A protein surface crowded with arginine and lysine poses an awkward chemical problem. These side chains are long, flexible and well hydrated, so a binder must compensate for the water it displaces and the motion it restricts. The site considered here was such a surface, formed by strands and loops of YigI, a medium/long-chain acyl-CoA thioesterase from Acidobacteriota.

Target sequence: MPFEHKLNLRVARKHSDGVTVHFALRPEYLNLTGVLHGGVTASIADEAAWHAIENRFGYGARKSTTTEMKVNYLRPIGGKKVIARAYLLRAGATLCVSRVDIYDDRKNLSAIAIVTYMLL

Starting nanobody (VHH) sequence: QVQLVESGGGLVQPGGSLRLSCAASGSISGIDEIGWYRQAPGEQRESVASMDSDGDTDYADSVKGRFTISRDNAKNTVALQMNSLKPEDTAVYYCHANVLDGYGWVDYWGQGTQVTVSS

Modelled complex:
């Protein structure tokens, strides 16, 4: 099973400027203190940005790959799900830049990311 | 387990109105989103309207301004008020719920109700 399928996601909303994606948390996503592992948070940001790109171009229309990502962790994440709102800020000829706002299941802003994809 | 039962479909003239209702029962506390899909003959099933657990709504562009989704928490029902109906709205309408069940997403579907808009 590809790693993306292990992230346990669904696209909850499609917007003109991006997507909202819901991720169901699993125990294996947690760090030693019982909160969401920061690496899983980064993977959530990456996947949400990818969905924003696919929503813009059509799923499967263009191959792309992540070239850069910065994540700022604002709050520990617990609970049952994570809500990621991805905004496709720029869809250039080669590069796509997205902002991803990551919320816990109480809607607290818990991480932010800037994610850059290269269209192949 | 979630059970969804639709009602309110039927035959209506263009420009008319119908109100669809969906009663949800079973383990409904995990419903993350509930709403309506439709499928016309020979077409793929498409989202029409949805409401998340916070009451935020979303609509297909083709129905905005004509259809309204609403929820009655006392009866555990969700409704679709369909106004200004057009022949292209003819389809089987399905109630749909996406439920976080334990650690996984599960989709539940009603059996569907036929809406026919004919001149």

All structures and effects on binding described here were computed, not measured. Residues are numbered sequentially along each chain, without an antibody numbering scheme. Every change was made in the binder, on the best design so far, called the template.

## Y103W and W105D

In CDR3, Y103 lay against target R26 and P27, while W105 rested on R10, H22 and A24; both also hydrogen-bonded to N8. With Y103W and W105D, the binder was predicted to hold the target less avidly. No reliable pose emerged. Losing the broad ring at 105 was a plausible cause, although the changes were not separated.

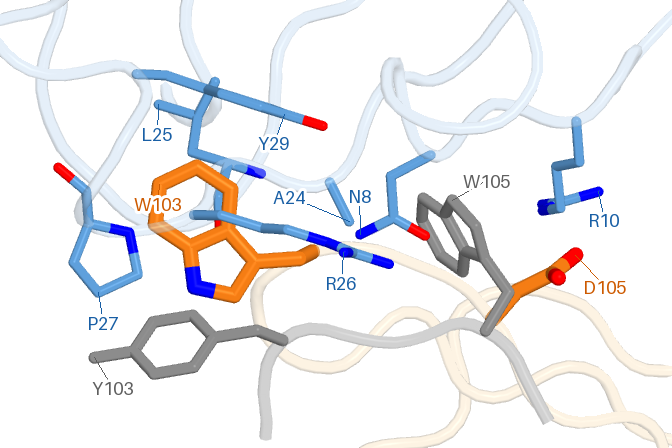
Y103W and W105D overlaid on the template's pose near target N8, R10, A24 and R26, with old side chains gray, new ones orange and target residues blue. The close-ups each come from a single predicted structure, whose polar contacts are dashed; some don't hold up in repeat predictions, and the text doesn't count them.

## D58G

D58G removed a CDR2 side chain that leaned on target R13. Predicted binding was on par with the template. Glycine only grazed R13, suggesting that the original contact contributed little here.

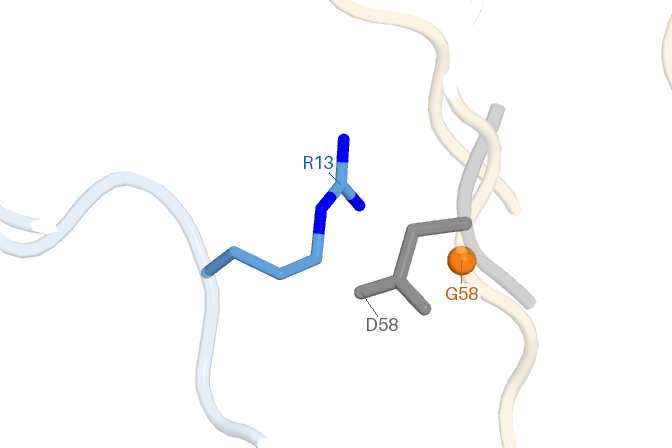
D58G beside target R13.

## D52N

D52N replaced a CDR2 carboxylate, only lightly touching target R13, with an amide. The modelled complex seemed more loosely bound. Its arrangement was uncertain, and so faint a contact explained little, though longer-range attraction to the arginine may have been lost.

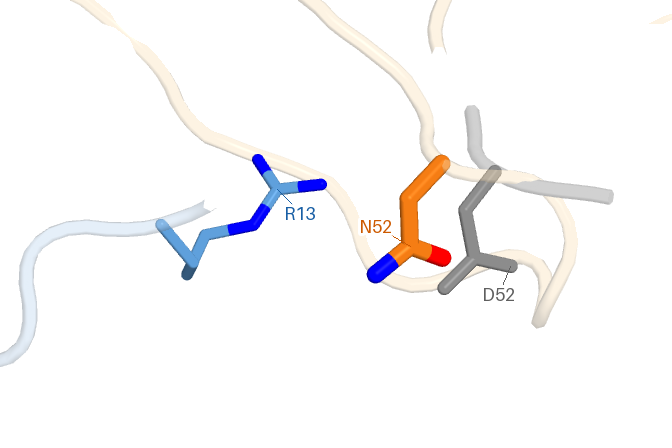
D52N beside target R13.

## N98F and Y103N

N98F altered a CDR3 residue that hydrogen-bonded to and lay against target R10, while Y103N removed the ring beside R26 and P27. The complex was predicted to form less readily. It could not be placed with confidence; phenylalanine may have crowded R10, but either change could have been responsible.

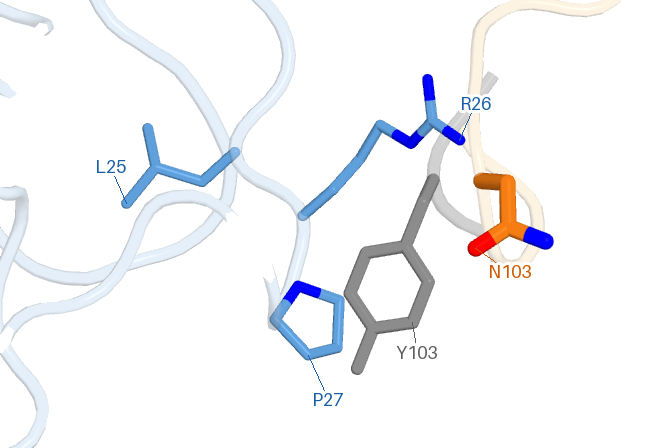
Y103N near target L25, R26 and P27.

## L100P

L100 in CDR3 rested against target K80. With L100P, the binder was expected to bind less avidly. No dependable geometry was obtained. Proline shortens the side chain's reach and constrains the backbone, either of which could have disturbed the fit.

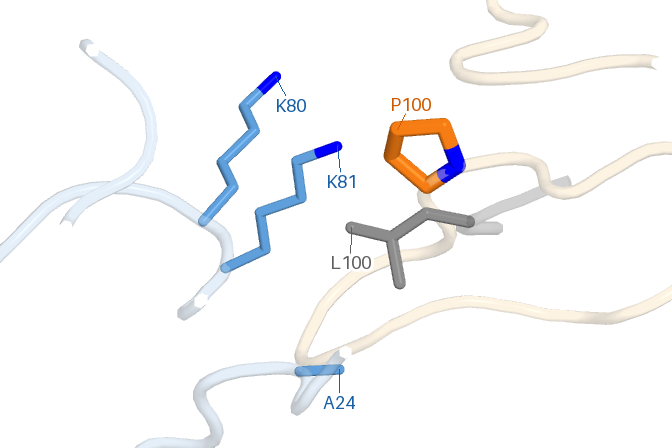
L100P near target A24, K80 and K81.

## N98Y and Y103R

N98Y put a ring at the contact with target R10, and Y103R replaced the tyrosine on R26 and P27. Computed binding was looser than the template's. The pose was unresolved. Bulk at 98 was again suspect, as was added positive charge near R26, but neither was tested alone.

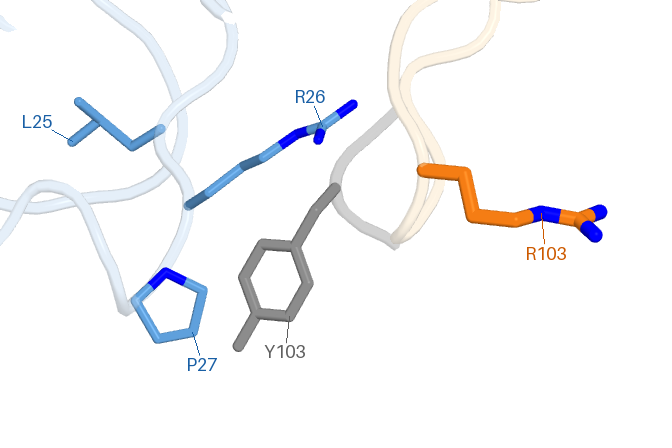
Y103R near target L25, R26 and P27.

## S53T

S53T added a methyl group to a CDR2 serine that brushed target K81. The modelled complex seemed just as tightly bound. Threonine made no persistent contact with the target, consistent with a peripheral position.

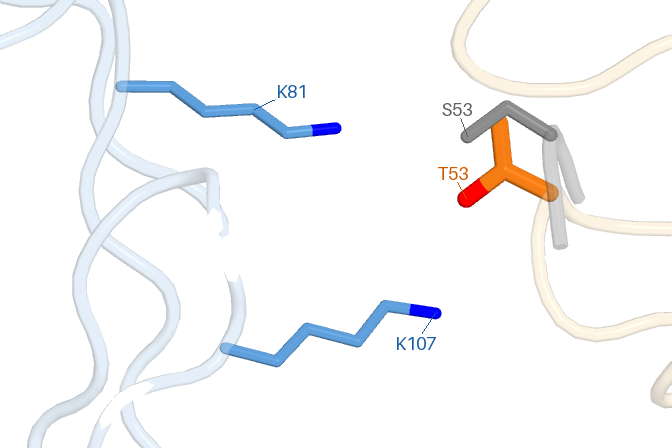
S53T near target K81 and K107.

## L100W

L100W replaced the leucine against target K80 with a large indole. The complex was predicted to form less readily. No convincing pose remained, perhaps because the rigid ring could not fit where leucine had.

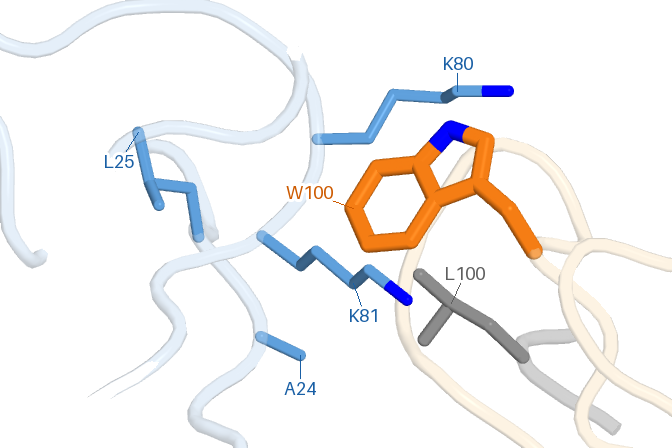
L100W near target A24, K80 and K81.

## D58S and Y103T

D58S and Y103T shrank the residues lying on target R13 and on R26 and P27, respectively. The binder was expected to bind much as before. S58 still touched R13, and T103 lost the ring's packing but kept the backbone hydrogen bond to N8. The tyrosine ring therefore appeared dispensable, at least in this pairing.

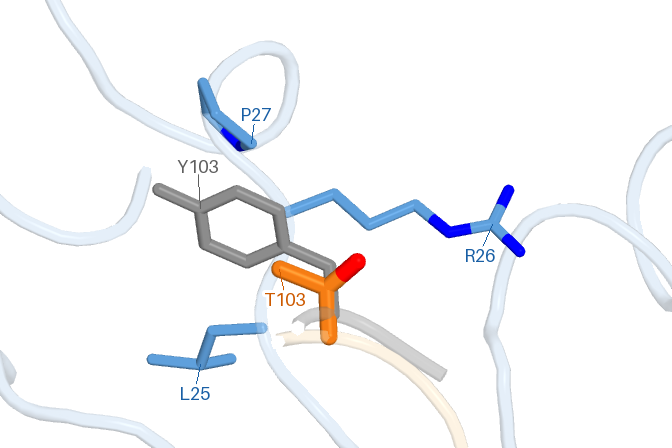
Y103T near target L25, R26 and P27.

## S50K

S50K lengthened a CDR2 residue that hydrogen-bonded to target R13. Predicted affinity was level with the template's. The lysine lay along R13, bringing like charges close together. The packing may have offset the repulsion, or nearby binder carboxylates may have softened it.

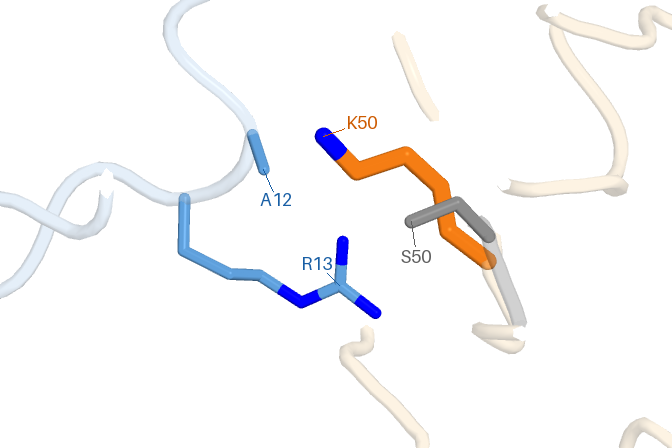
S50K near target A12 and R13.

## L100K

L100K introduced a positive charge where leucine met target K80. The computed complex seemed more loosely bound. No trustworthy pose was found. Repulsion was possible, but since proline and tryptophan had also fared poorly, loss of leucine's particular fit was the simpler inference.

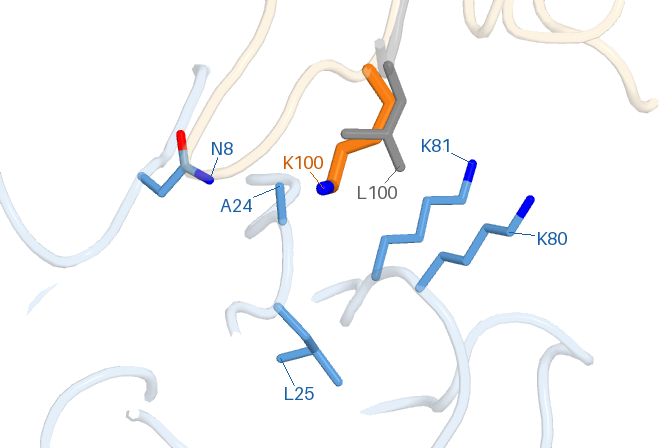
L100K overlaid on the template's pose near target A24, K80 and K81.

## W105K

W105K alone removed the indole that covered target R10, H22 and A24, at a position hydrogen-bonded to the N8 backbone. The complex was predicted to form less readily. Its geometry was unsettled. Like aspartate earlier, lysine offered no broad face, suggesting that neither charge could substitute for the ring.

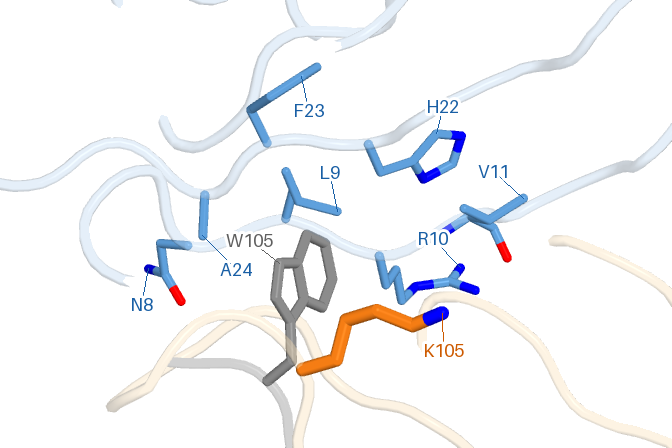
W105K overlaid on the template's pose near target N8, R10, H22 and A24.

## Y103G and G104Y

Y103G and G104Y together moved the tyrosine one place along CDR3. Y103 had lain on target R26 and P27, whereas G104 had scarcely reached N8. The binder was predicted to bind more avidly, and this design became the template. G103 made backbone hydrogen bonds to both N8 and R26, while Y104 packed against R26. Glycine's flexibility may have let the loop approach while the relocated ring preserved packing, but the credit belonged to the pair.

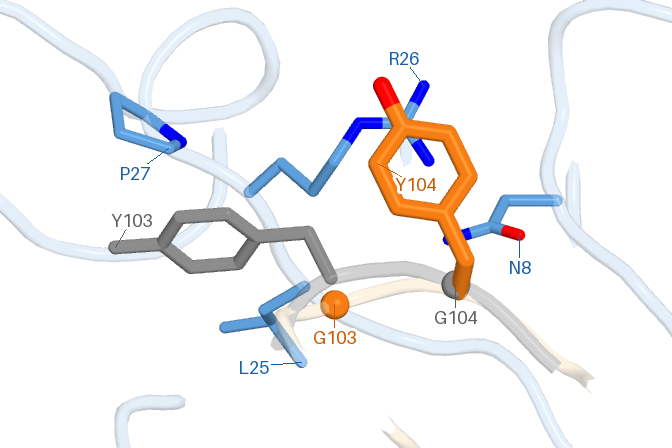
Y103G and G104Y near target N8, R26 and P27.

## D32L

D32 in CDR1 formed salt bridges with target R10 and K81 and a hydrogen bond with H22. With D32L, predicted binding was far looser than the template's. No credible pose survived. Leucine could make none of these polar interactions, and probably left the target's charges without a partner.

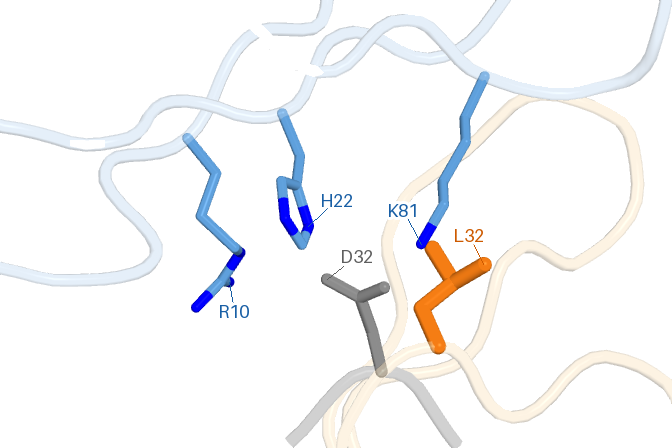
D32L among target R10, H22 and K81.

## E33D

E33D shortened a CDR1 side chain that, in the current template, formed a salt bridge with target R10. The modelled complex seemed more tightly bound, and the change was carried forward. D33 paired with R13 instead, and binder W105 gained contact with target K81. The shorter acid may have let the interface settle differently while D32 continued to serve R10.

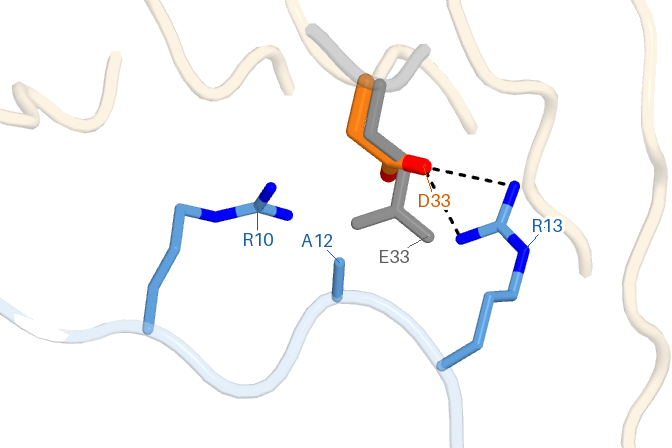
E33D near target R10, A12 and R13.

## L100F and G103A

L100F replaced the leucine now resting on target A24 and K80, and G103A added a methyl group where the backbone hydrogen-bonded to R26. The complex was predicted to form far less readily. It had no well-defined pose. The result echoed earlier changes at 100, although alanine could also have hindered the loop's conformation.

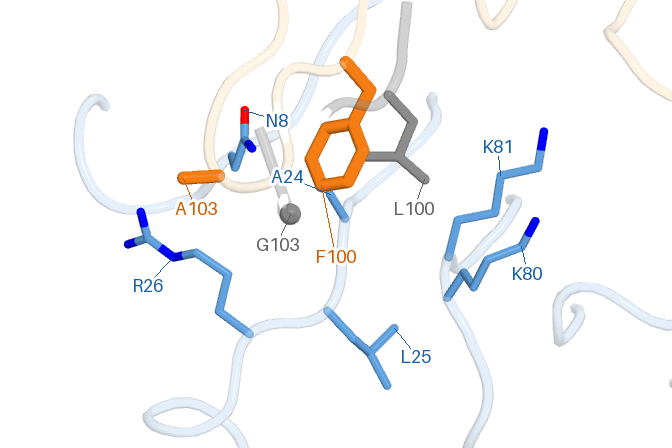
L100F and G103A near target A24, R26 and K80.

## D58N

D58N neutralized the aspartate lying against target R13. The binder was expected to bind far less avidly. No pose could be assigned reliably, and the contacts did not explain the result. Glycine and serine had been tolerated, so charge loss was no general explanation, though they had been tested on an earlier template.

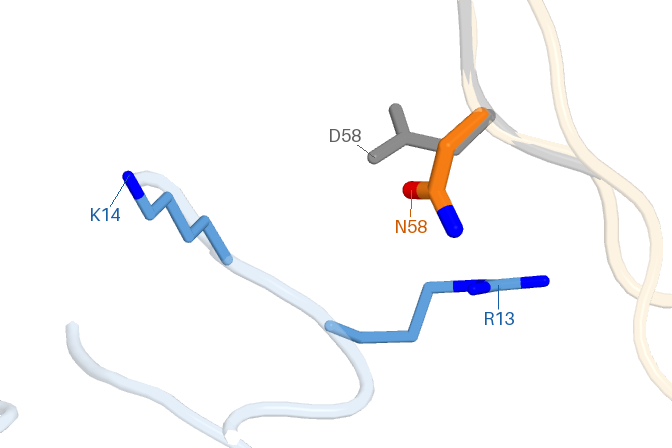
D58N overlaid on the template's pose near target R13 and K14.

## N98V

N98V replaced the amide that hydrogen-bonded to and lay against target R10 with a small branched hydrocarbon. Predicted binding was tighter than the template's, and the change was kept. Valine retained the packing without the hydrogen bond, while a salt bridge that binder D52 had by then formed with R13 was lost. A compact nonpolar group may have suited the arginine's stem and cost less to desolvate, without the bulk of the rings tried earlier.

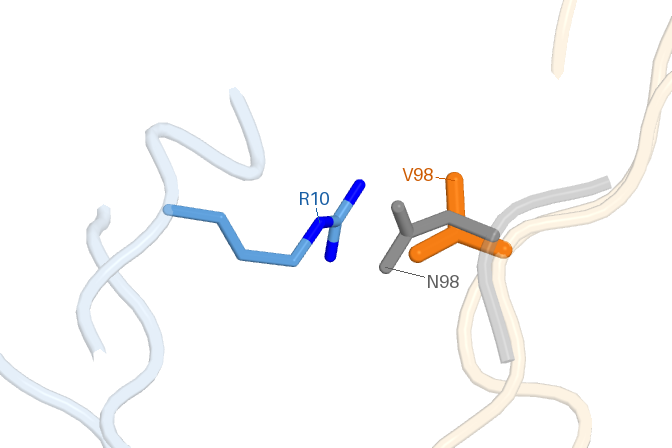
N98V beside target R10.

## What the site favored

The best design combined E33D, N98V, Y103G and G104Y. It was predicted to bind far better than the starting nanobody, although its modelled interface was only moderately certain.

Final sequence: QVQLVESGGGLVQPGGSLRLSCAASGSISGIDDIGWYRQAPGEQRESVASMDSDGDTDYADSVKGRFTISRDNAKNTVALQMNSLKPEDTAVYYCHAVVLDGGYWVDYWGQGTQVTVSS

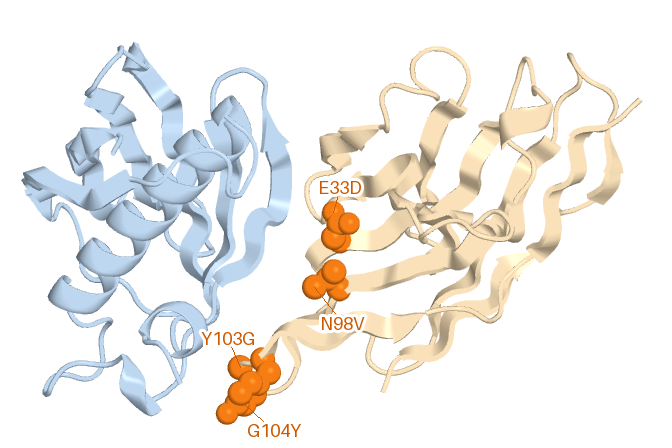
The whole final complex, with the target pale blue, the binder pale orange and side chains that differ from the start as orange spheres.

The predictions favored well-placed carboxylates against the target's positive charges. Binder D32 bridged R10 and K81 and hydrogen-bonded to H22, while aspartate at 33, preferred to glutamate, paired with R13. In CDR2, D52, D58 and the backbone of D56 also met R13, and D54 paired with K107, although 54 and 56 were never varied.

In CDR3, the predictions favored shape and packing: a compact valine at 98 against target R10, leucine at 100 against K80, and tryptophan at 105 across N8, R10, H22, F23, A24 and K81. Glycine at 103 together with tyrosine at 104 supplied backbone hydrogen bonds to N8 and R26 and a ring against R26.

They disfavored a hydrophobic replacement for D32, asparagine at 52 or 58, charged residues at 105 and every tested substitute for L100. Aromatic residues at 98 also fared poorly, though only alongside other changes. Positions 50 and 53 tolerated the substitutions tried, with no predicted gain.